Nanobody substitutions against a KTSC domain-containing protein

The target is a KTSC domain-containing protein from Thermoactinomycetaceae: MHIRFQTPHQYVFIHENVKHLLLVWNKEAARQLYVVEEKEDGLELRYPGETYTEVVLDQVEPVFFRQLQTEDGMESVVLGATFPYRDRLIGMYYNRENPAGYPYFFEIEDGDLKDIPDEEYEEVARTFLTEYPEYVEEVHEG

The starting nanobody, numbered sequentially along its chain, is: QVQLVESGGGLVQVGGSLRLSCVVSGSSFDIAVIGWYRQAPGKRREMVADISFSGNTKYAGSVKGRFTISRDNAKKTSYLQMNNVKPEDTGVYYCRLRGKYGYWGQGTQVTVSS

In silico complex, binder last:
Amino acid sequence: MHIRFQTPHQYVFIHENVKHLLLVWNKEAARQLYVVEEKEDGLELRYPGETYTEVVLDQVEPVFFRQLQTEDGMESVVLGATFPYRDRLIGMYYNRENPAGYPYFFEIEDGDLKDIPDEEYEEVARTFLTEYPEYVEEVHEG
Amino acid sequence: QVQLVESGGGLVQVGGSLRLSCVVSGSSFDIAVIGWYRQAPGKRREMVADISFSGNTKYAGSVKGRFTISRDNAKKTSYLQMNNVKPEDTGVYYCRLRGKYGYWGQGTQVTVSS
Repeated sequence: MHIRFQTPHQYVFIHENVKHLLLVWNKEAARQLYVVEEKEDGLELRYPGETYTEVVLDQVEPVFFRQLQTEDGMESVVLGATFPYRDRLIGMYYNRENPAGYPYFFEIEDGDLKDIPDEEYEEVARTFLTEYPEYVEEVHEG
Repeated sequence: QVQLVESGGGLVQVGGSLRLSCVVSGSSFDIAVIGWYRQAPGKRREMVADISFSGNTKYAGSVKGRFTISRDNAKKTSYLQMNNVKPEDTGVYYCRLRGKYGYWGQGTQVTVSS
């Protein structure tokens, strides 16, 4: 989903199988969260209330952005989706400047990101592609 | 034990066509980004084309409209179709796999003759 505002920063992400839009105004240090609902002829934004917003942001805001050192240099990545894997919460992250690039995966635990061991990483990534193919469209603005 | 093997290089006349192949083994080809790069003598290796795991492509300006990258996930293979080749396309062409880790093939020589 692609929403056109005059704000500088908009982030669409899926958490608990719900599509959200997060608006960020860095100068004002302001955050606004909406639930994105698909209707018959378009998309609708619904403010989910303060209690819901606080719960979601408490879970995702600490881990929403990450700087990664890769073989191509430093990449700034952002949370695109969360999904379960064997009772663990996994975050899928993408580079906003290259959304068609490689997606990165981390375990989300206690407000922090943990590396997924190499022996599990490919299965986690394959789980995303095979069980959550609809989430791939959100990364590519499809 | 990821291996990338390029093939299909050789001599081609100006204006001709050539198809390069890259076969990948020992890795999750399905989620990787596959790229083709080239290096002319005395120059740095440059990106030619990329194709994402979902099929989105990106091309260097110097080859756009002449080269086509594709992938066949069942065969774990990427192809670079080179049409209307020019002398400046001469060089060693490398396949690159980008996933959690990056890997390079050993390259295949393409020489464009007049």

All structures and effects on binding described here are computed predictions, not laboratory measurements.

The first mutant combines I31->W in the binder's CDR1 with S52->V in CDR2. I31 rests against target Y102, A125 and L129, and S52 against target A100. The substitutions sharply reduce predicted affinity. The model cannot place the mutant reliably; tryptophan may be too large for this snug site, though valine could also be responsible.

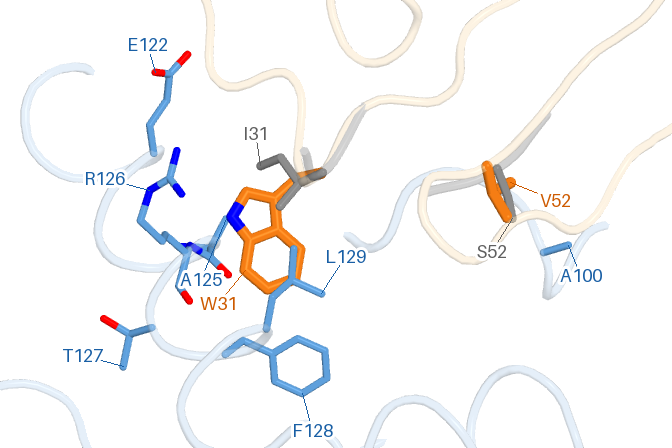
I31->W and S52->V laid onto the earlier pose near target A100, A125 and L129, with old side chains gray, new ones orange and target residues blue. These views use one predicted model apiece and draw its polar contacts as dashes; only those that persist from model to model count as bonds in the text.

The next mutant carries F53->E and S54->R in CDR2, and K100->P and G102->L in CDR3. F53 lies against target P103, L129 and V136, while K100 forms a salt bridge with target D118, hydrogen-bonds to the I116 backbone and leans on Y121. S54 and G102 only graze the target. This mutant is predicted to bind far more loosely, with no dependable binding mode. Putting an acid on a hydrophobic patch and removing the charge facing D118 are both plausible causes.

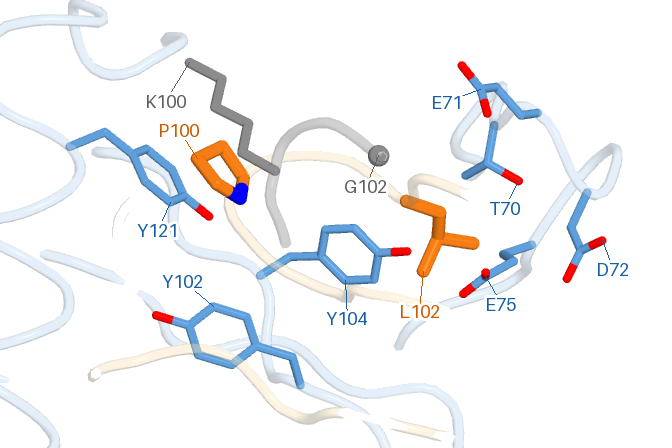
K100->P and G102->L, with target E71, D72, Y102 and Y121.

D30->V and K100->V replace the binder residues that pair with target R126 and D118, respectively. Predicted binding goes down steeply, and the mutant's placement is uncertain. Valine can form neither salt bridge, although the two losses cannot be weighed separately.

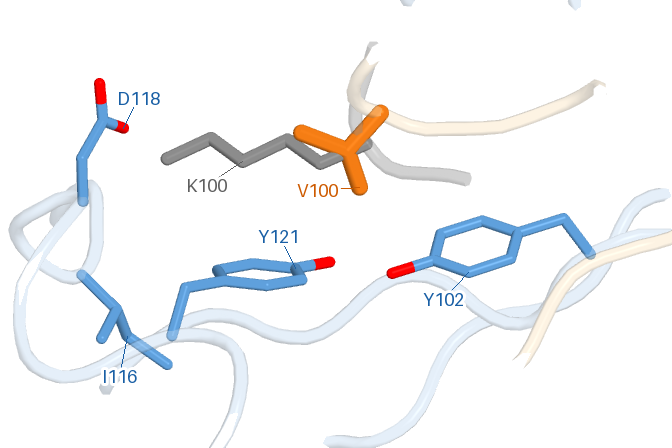
K100->V laid onto the earlier pose, with target I116, D118 and Y121.

K100->R changes the base that meets target I116, D118 and Y121, and G102->A adds a methyl group at the fringe of target E71. If tested, this mutant should come out ahead of the running best, so both substitutions are carried forward. R100 retains the lysine's contacts and adds a backbone hydrogen bond to target Y102, while A102 remains peripheral. Elsewhere, binder S28 gains a backbone hydrogen bond to target E122, and binder R98 reaches target E75 and Y104. Arginine's broad charged group probably suits this site, but alanine may contribute too.

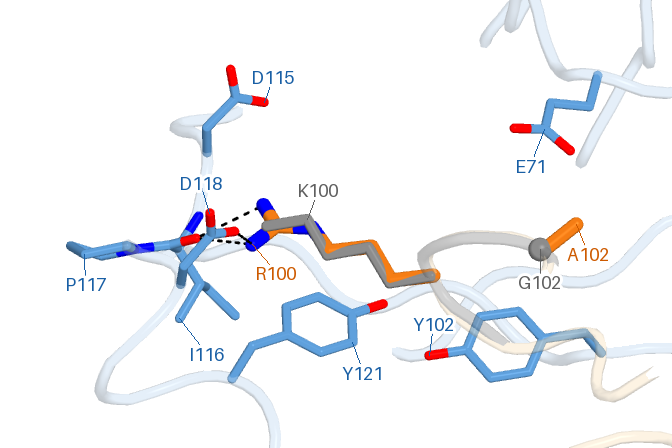
K100->R and G102->A, with target E71, Y102, I116, D118 and Y121.

F53->W enlarges the ring beside target L129, and R96->K, R98->K and R100->F alter the basic residues of CDR3. R96 pairs with target D72, R98 with D72 and E75, and R100 with D118. In the model, this mutant behaves as a severely compromised binder with no settled position. The lysines conserve charge, so the uncharged F100 and the bulky W53 are the likelier culprits.

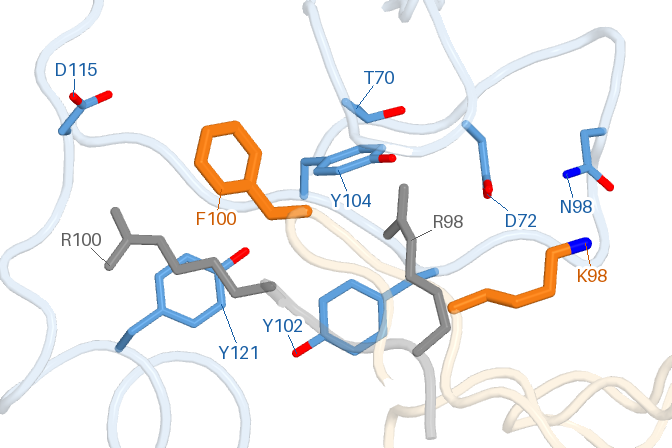
R100->F and R98->K, with target D72, Y102, Y104 and Y121.

S28->K replaces a CDR1 serine that hydrogen-bonds to target E122, and K58->H replaces a CDR2 lysine that brushes target N98. Under these substitutions, predicted binding is much worse. No reliable complex emerges to explain why. A lysine near glutamate looks attractive, but the short serine may fit a geometry that a long side chain cannot.

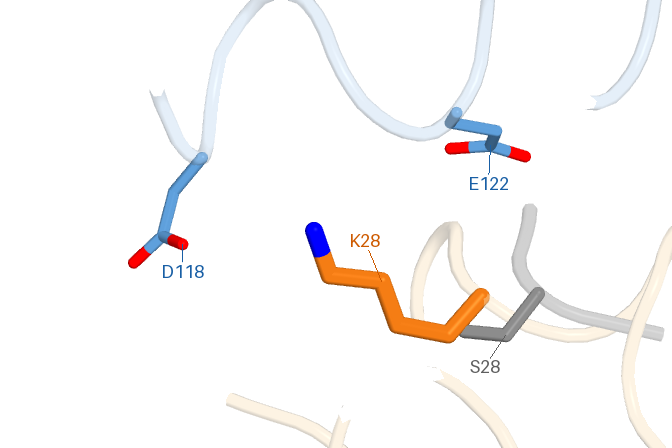
S28->K, with target D118 and E122.

Next come S27->R, A32->V, K58->R and G99->N. Binder S27 hydrogen-bonds to target E122, A32 and G99 skim target Y102, and K58 skims target N98. The set is about neutral for predicted affinity and is not kept. R27 forms a salt bridge with E122, N99 settles against target Y102 and binder D30 pairs with target R126. However, V32 makes no lasting contact and R100 loses its backbone bond to target Y102, so gains and losses may cancel.

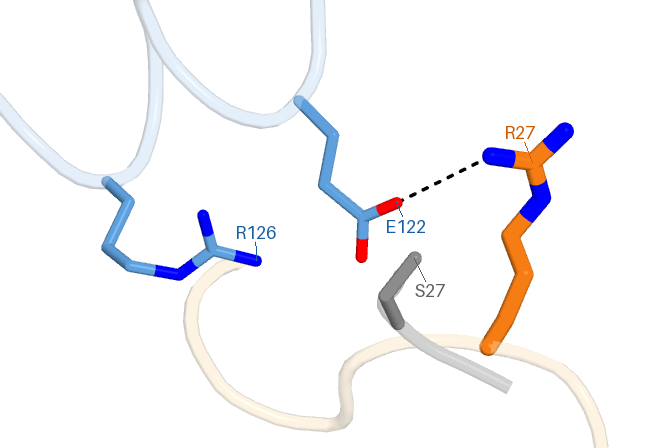
S27->R, with target E122 and R126.

K58->R, at the edge of target N98, is now paired with R98->K, where the binder's arginine bridges to target D72 and E75 and hydrogen-bonds to Y104. This mutant is predicted to bind more tightly and becomes the running best. K98 keeps the Y104 bond but gives up the salt bridges, and R58 still only brushes the target. The contacts do not explain the gain.

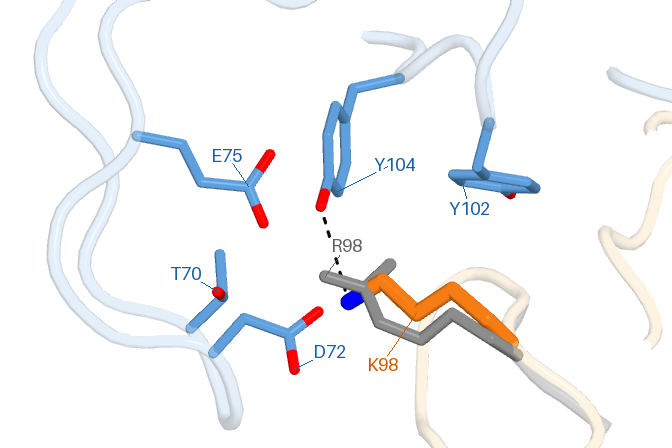
R98->K, with target D72, E75 and Y104.

I31->V shortens a side chain that now touches target Y102, P103, F105, A125 and L129, while S54->Y enlarges one just within reach of target V136. Predicted binding stays roughly put, and the running best stands. V31 sits against the target helix at A125, R126 and L129, and Y54 meets V136. New hydrogen bonds from binder S27 and S28 to that helix may offset the lost contacts of I31 and the R100 backbone.

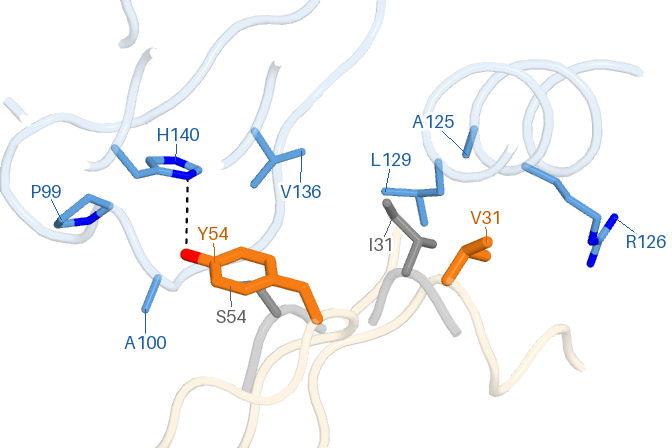
I31->V and S54->Y, with target A125, R126, L129 and V136.

S54->Y, beside target V136, returns with F29->L, at a CDR1 position with no persistent target contact. This mutant should come out behind the running best. Y54 now lies against target E137, L29 stays out of contact, and binder S28 loses its backbone bond to target E122. Since Y54 was tolerated alongside V31, one possibility is that F29 supports the shape of CDR1.

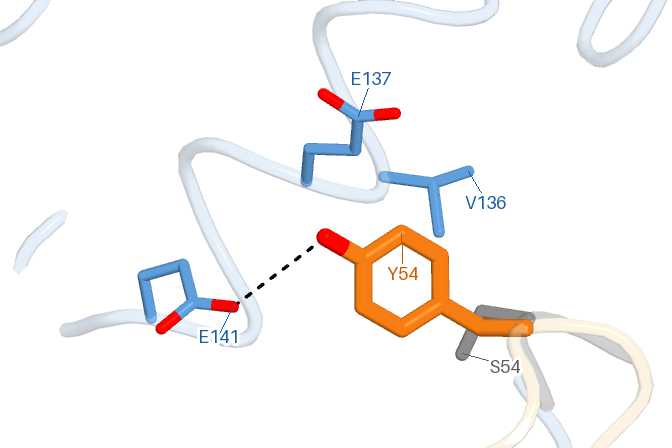
S54->Y, with target V136, E137 and E141.

The next mutant has V33->I, F53->W, R58->E and R100->Y. Binder V33 touches target G101 and Y102, F53 covers the L129 patch, R58 is near target N98 and R100 pairs with target D118. It is modelled as a much weaker binder, without a trustworthy orientation. As in an earlier mutant, W53 accompanies an uncharged ring at position 100, and either could be at fault, as could the charge reversal at 58.

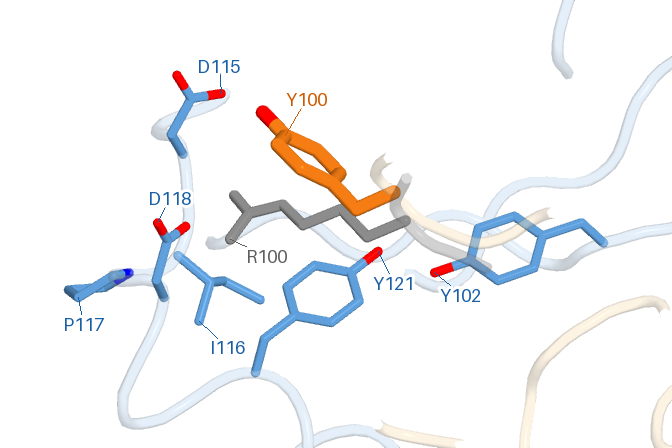
R100->Y, with target Y102, I116, D118 and Y121.

D30->L and G99->W change binder residues in slight contact with target L129 and Y102, respectively, while F53->Q and R100->Y change those meeting the L129 patch and D118. Predicted binding is far worse, and the model finds no convincing arrangement. The repeated loss of a base opposite D118 is suggestive, but a polar residue at 53 or crowding at 99 could also matter.

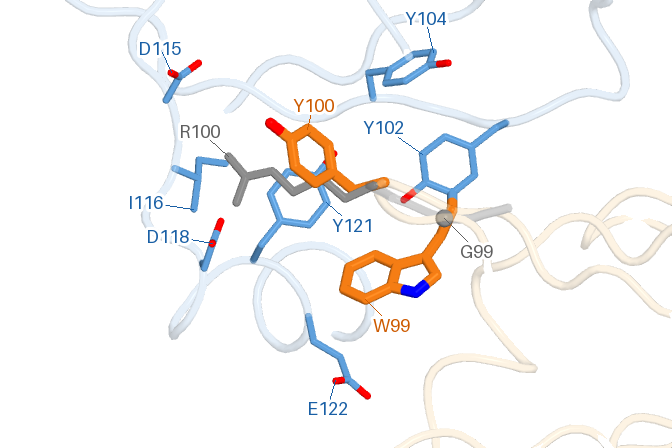
R100->Y and G99->W, with target Y102, Y104, D118 and Y121.

F53->R replaces the ring against target P103, L129 and V136, and R58->F replaces the arginine near target N98. The pair greatly reduces predicted affinity and leaves the binding mode unresolved. R100 is intact here, so the damage starts in CDR2, plausibly from forcing a charge onto a hydrophobic surface, though F58 may share the blame.

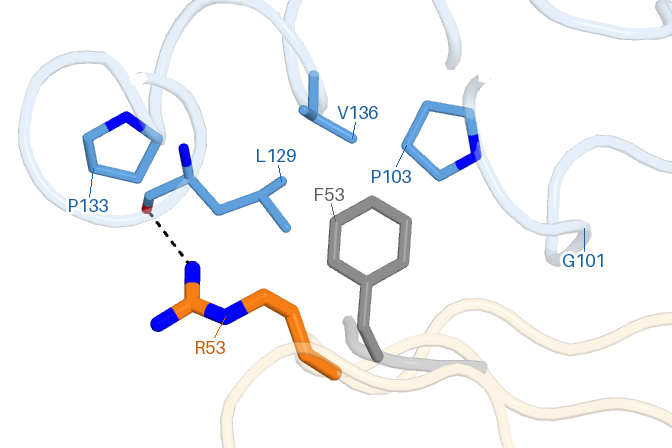
F53->R, with target P103, L129 and V136.

V33->I lengthens the binder side chain against target G101 and Y102, and R96->K swaps the base paired with target D72. This mutant is expected to bind much like the running best, which is retained. Both new residues keep their predecessors' partners, although CDR1 contacts rearrange somewhat. Conserving hydrophobicity at 33 and charge at 96 appears sufficient.

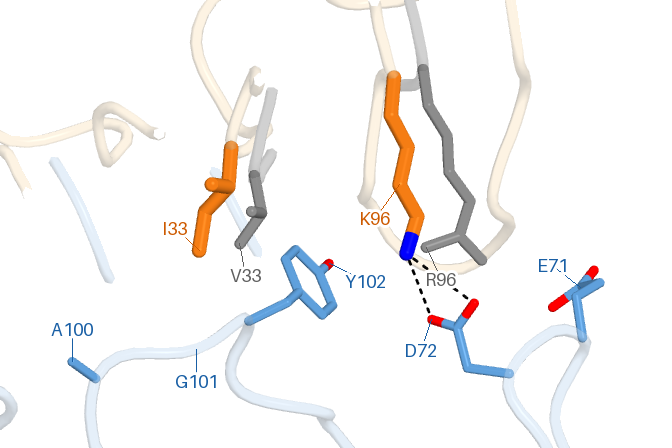
V33->I and R96->K, with target D72, G101 and Y102.

K98->M and Y101->H change CDR3 residues that hydrogen-bond to target Y104 and D118, respectively. Predicted binding drops a long way. Both bonds disappear: M98 only grazes target Y102, and H101 scarcely reaches D118. CDR1 loses contacts too. Methionine lacks lysine's donor group and histidine is shorter than tyrosine, which probably explains the lost bonds, but neither is tested alone.

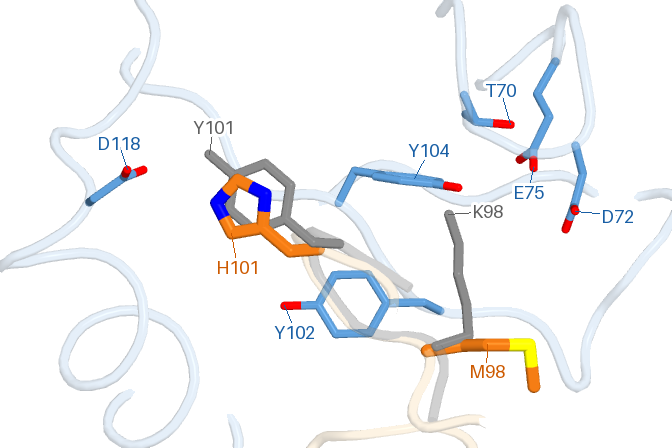
K98->M and Y101->H, with target Y102, Y104 and D118.

I31->V and S54->Y reappear with F53->V and G99->S. Binder I31 and F53 both touch target P103 and L129, while S54 and G99 are at the margins of target V136 and Y102. This mutant should come out ahead of the running best, and all four substitutions are carried forward. V31 lies along the target helix, V53 meets target Y102, P103 and L129, Y54 covers L129 and V136, and S99 rests on Y102. Binder D30 and K98 gain salt bridges to target R126 and E71. Because V31 with Y54 was neutral before, the gain seems to need V53, S99 or both; the smaller valine may make room for the tyrosine.

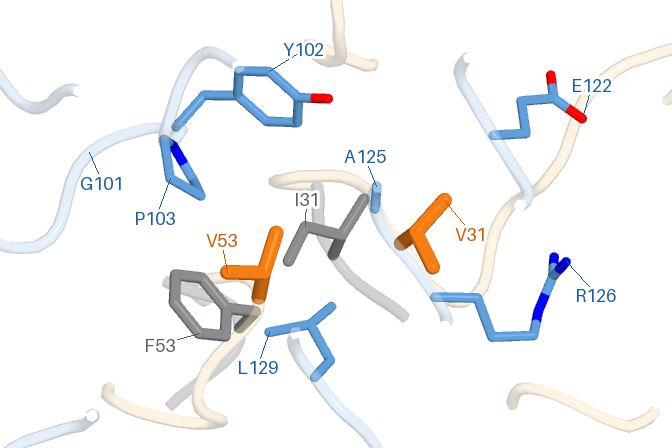
I31->V and F53->V, with target Y102, P103, A125, R126 and L129.

S27->N changes a binder residue in faint contact with target E122, and Y54->S removes the ring against target L129 and V136. The mutant behaves as a poorer binder in the model and is set aside. N27 stays marginal, while S54 has no stable contact. The lost hydrophobic cover is the likely cause, suggesting that Y54 is useful next to V53.

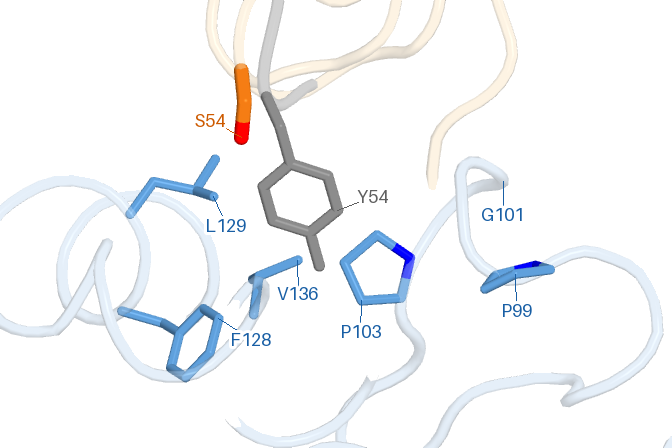
Y54->S, with target P103, L129 and V136.

Y54->R replaces that same ring on target L129 and V136, and R58->S removes an arginine that now hydrogen-bonds to target N98. Under this pair, predicted binding is worse. R54 touches V136 but no longer L129, S58 falls out of contact, and binder V53 loses target P103. Both the thinner packing and the missing hydrogen bond may contribute.

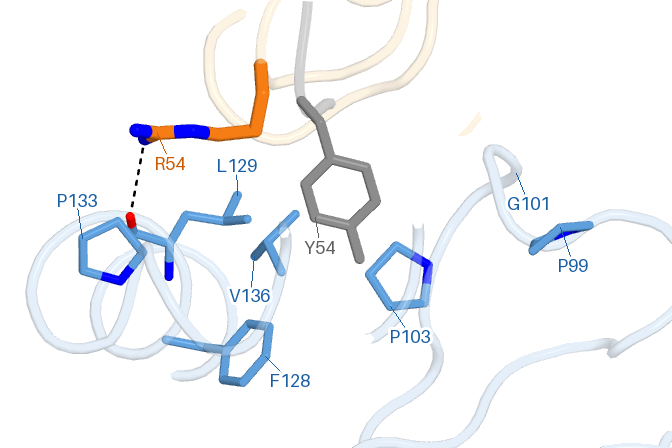
Y54->R, with target P103, L129 and V136.

The best design overall carries I31->V, F53->V, S54->Y, K58->R, R98->K, G99->S, K100->R and G102->A. It is predicted to bind far better than the start, with a confidently modelled interface, and its sequence is: QVQLVESGGGLVQVGGSLRLSCVVSGSSFDVAVIGWYRQAPGKRREMVADISVYGNTRYAGSVKGRFTISRDNAKKTSYLQMNNVKPEDTGVYYCRLKSRYAYWGQGTQVTVSS

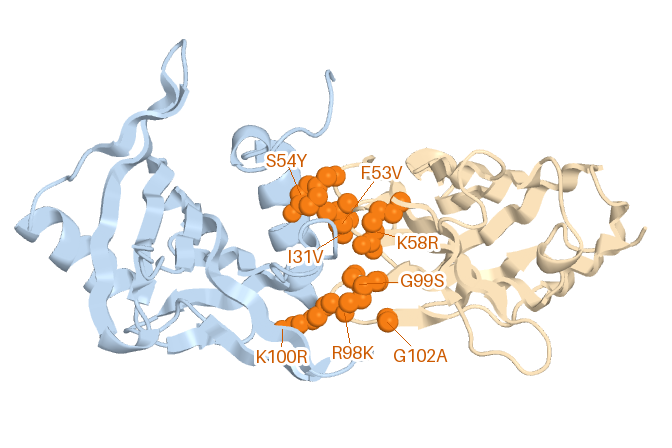
The final complex, with the target pale blue, the binder pale orange and side chains that differ from the start as orange spheres.

The predictions favor a basic CDR3 facing the target's acidic residues. Binder position 100 does best as arginine, reaching target D118, the I116 backbone and Y121, with binder Y101 also bonding to D118. Position 96 takes either arginine or lysine opposite target D72, and lysine at 98 serves target E71 and Y104. The small S99 and A102 fit against target Y102 and E71.

On the hydrophobic surface formed by target Y102, P103, A125, L129 and V136, the predictions favor compact nonpolar residues at binder positions 31, 33 and 53, with tyrosine at 54 beside V53. Around it, binder S28 and D30 supply polar partners for target E122 and R126, and binder R58 reaches target N98.

The binder substitutions to avoid are uncharged residues at 100, charged or polar residues at 53, tryptophan at 31, 53 or 99, lysine at 28, nonbasic residues at 58, and the joint loss of the donors at 98 and 101. Each appears only alongside other changes, so these are patterns in the predictions and not isolated effects.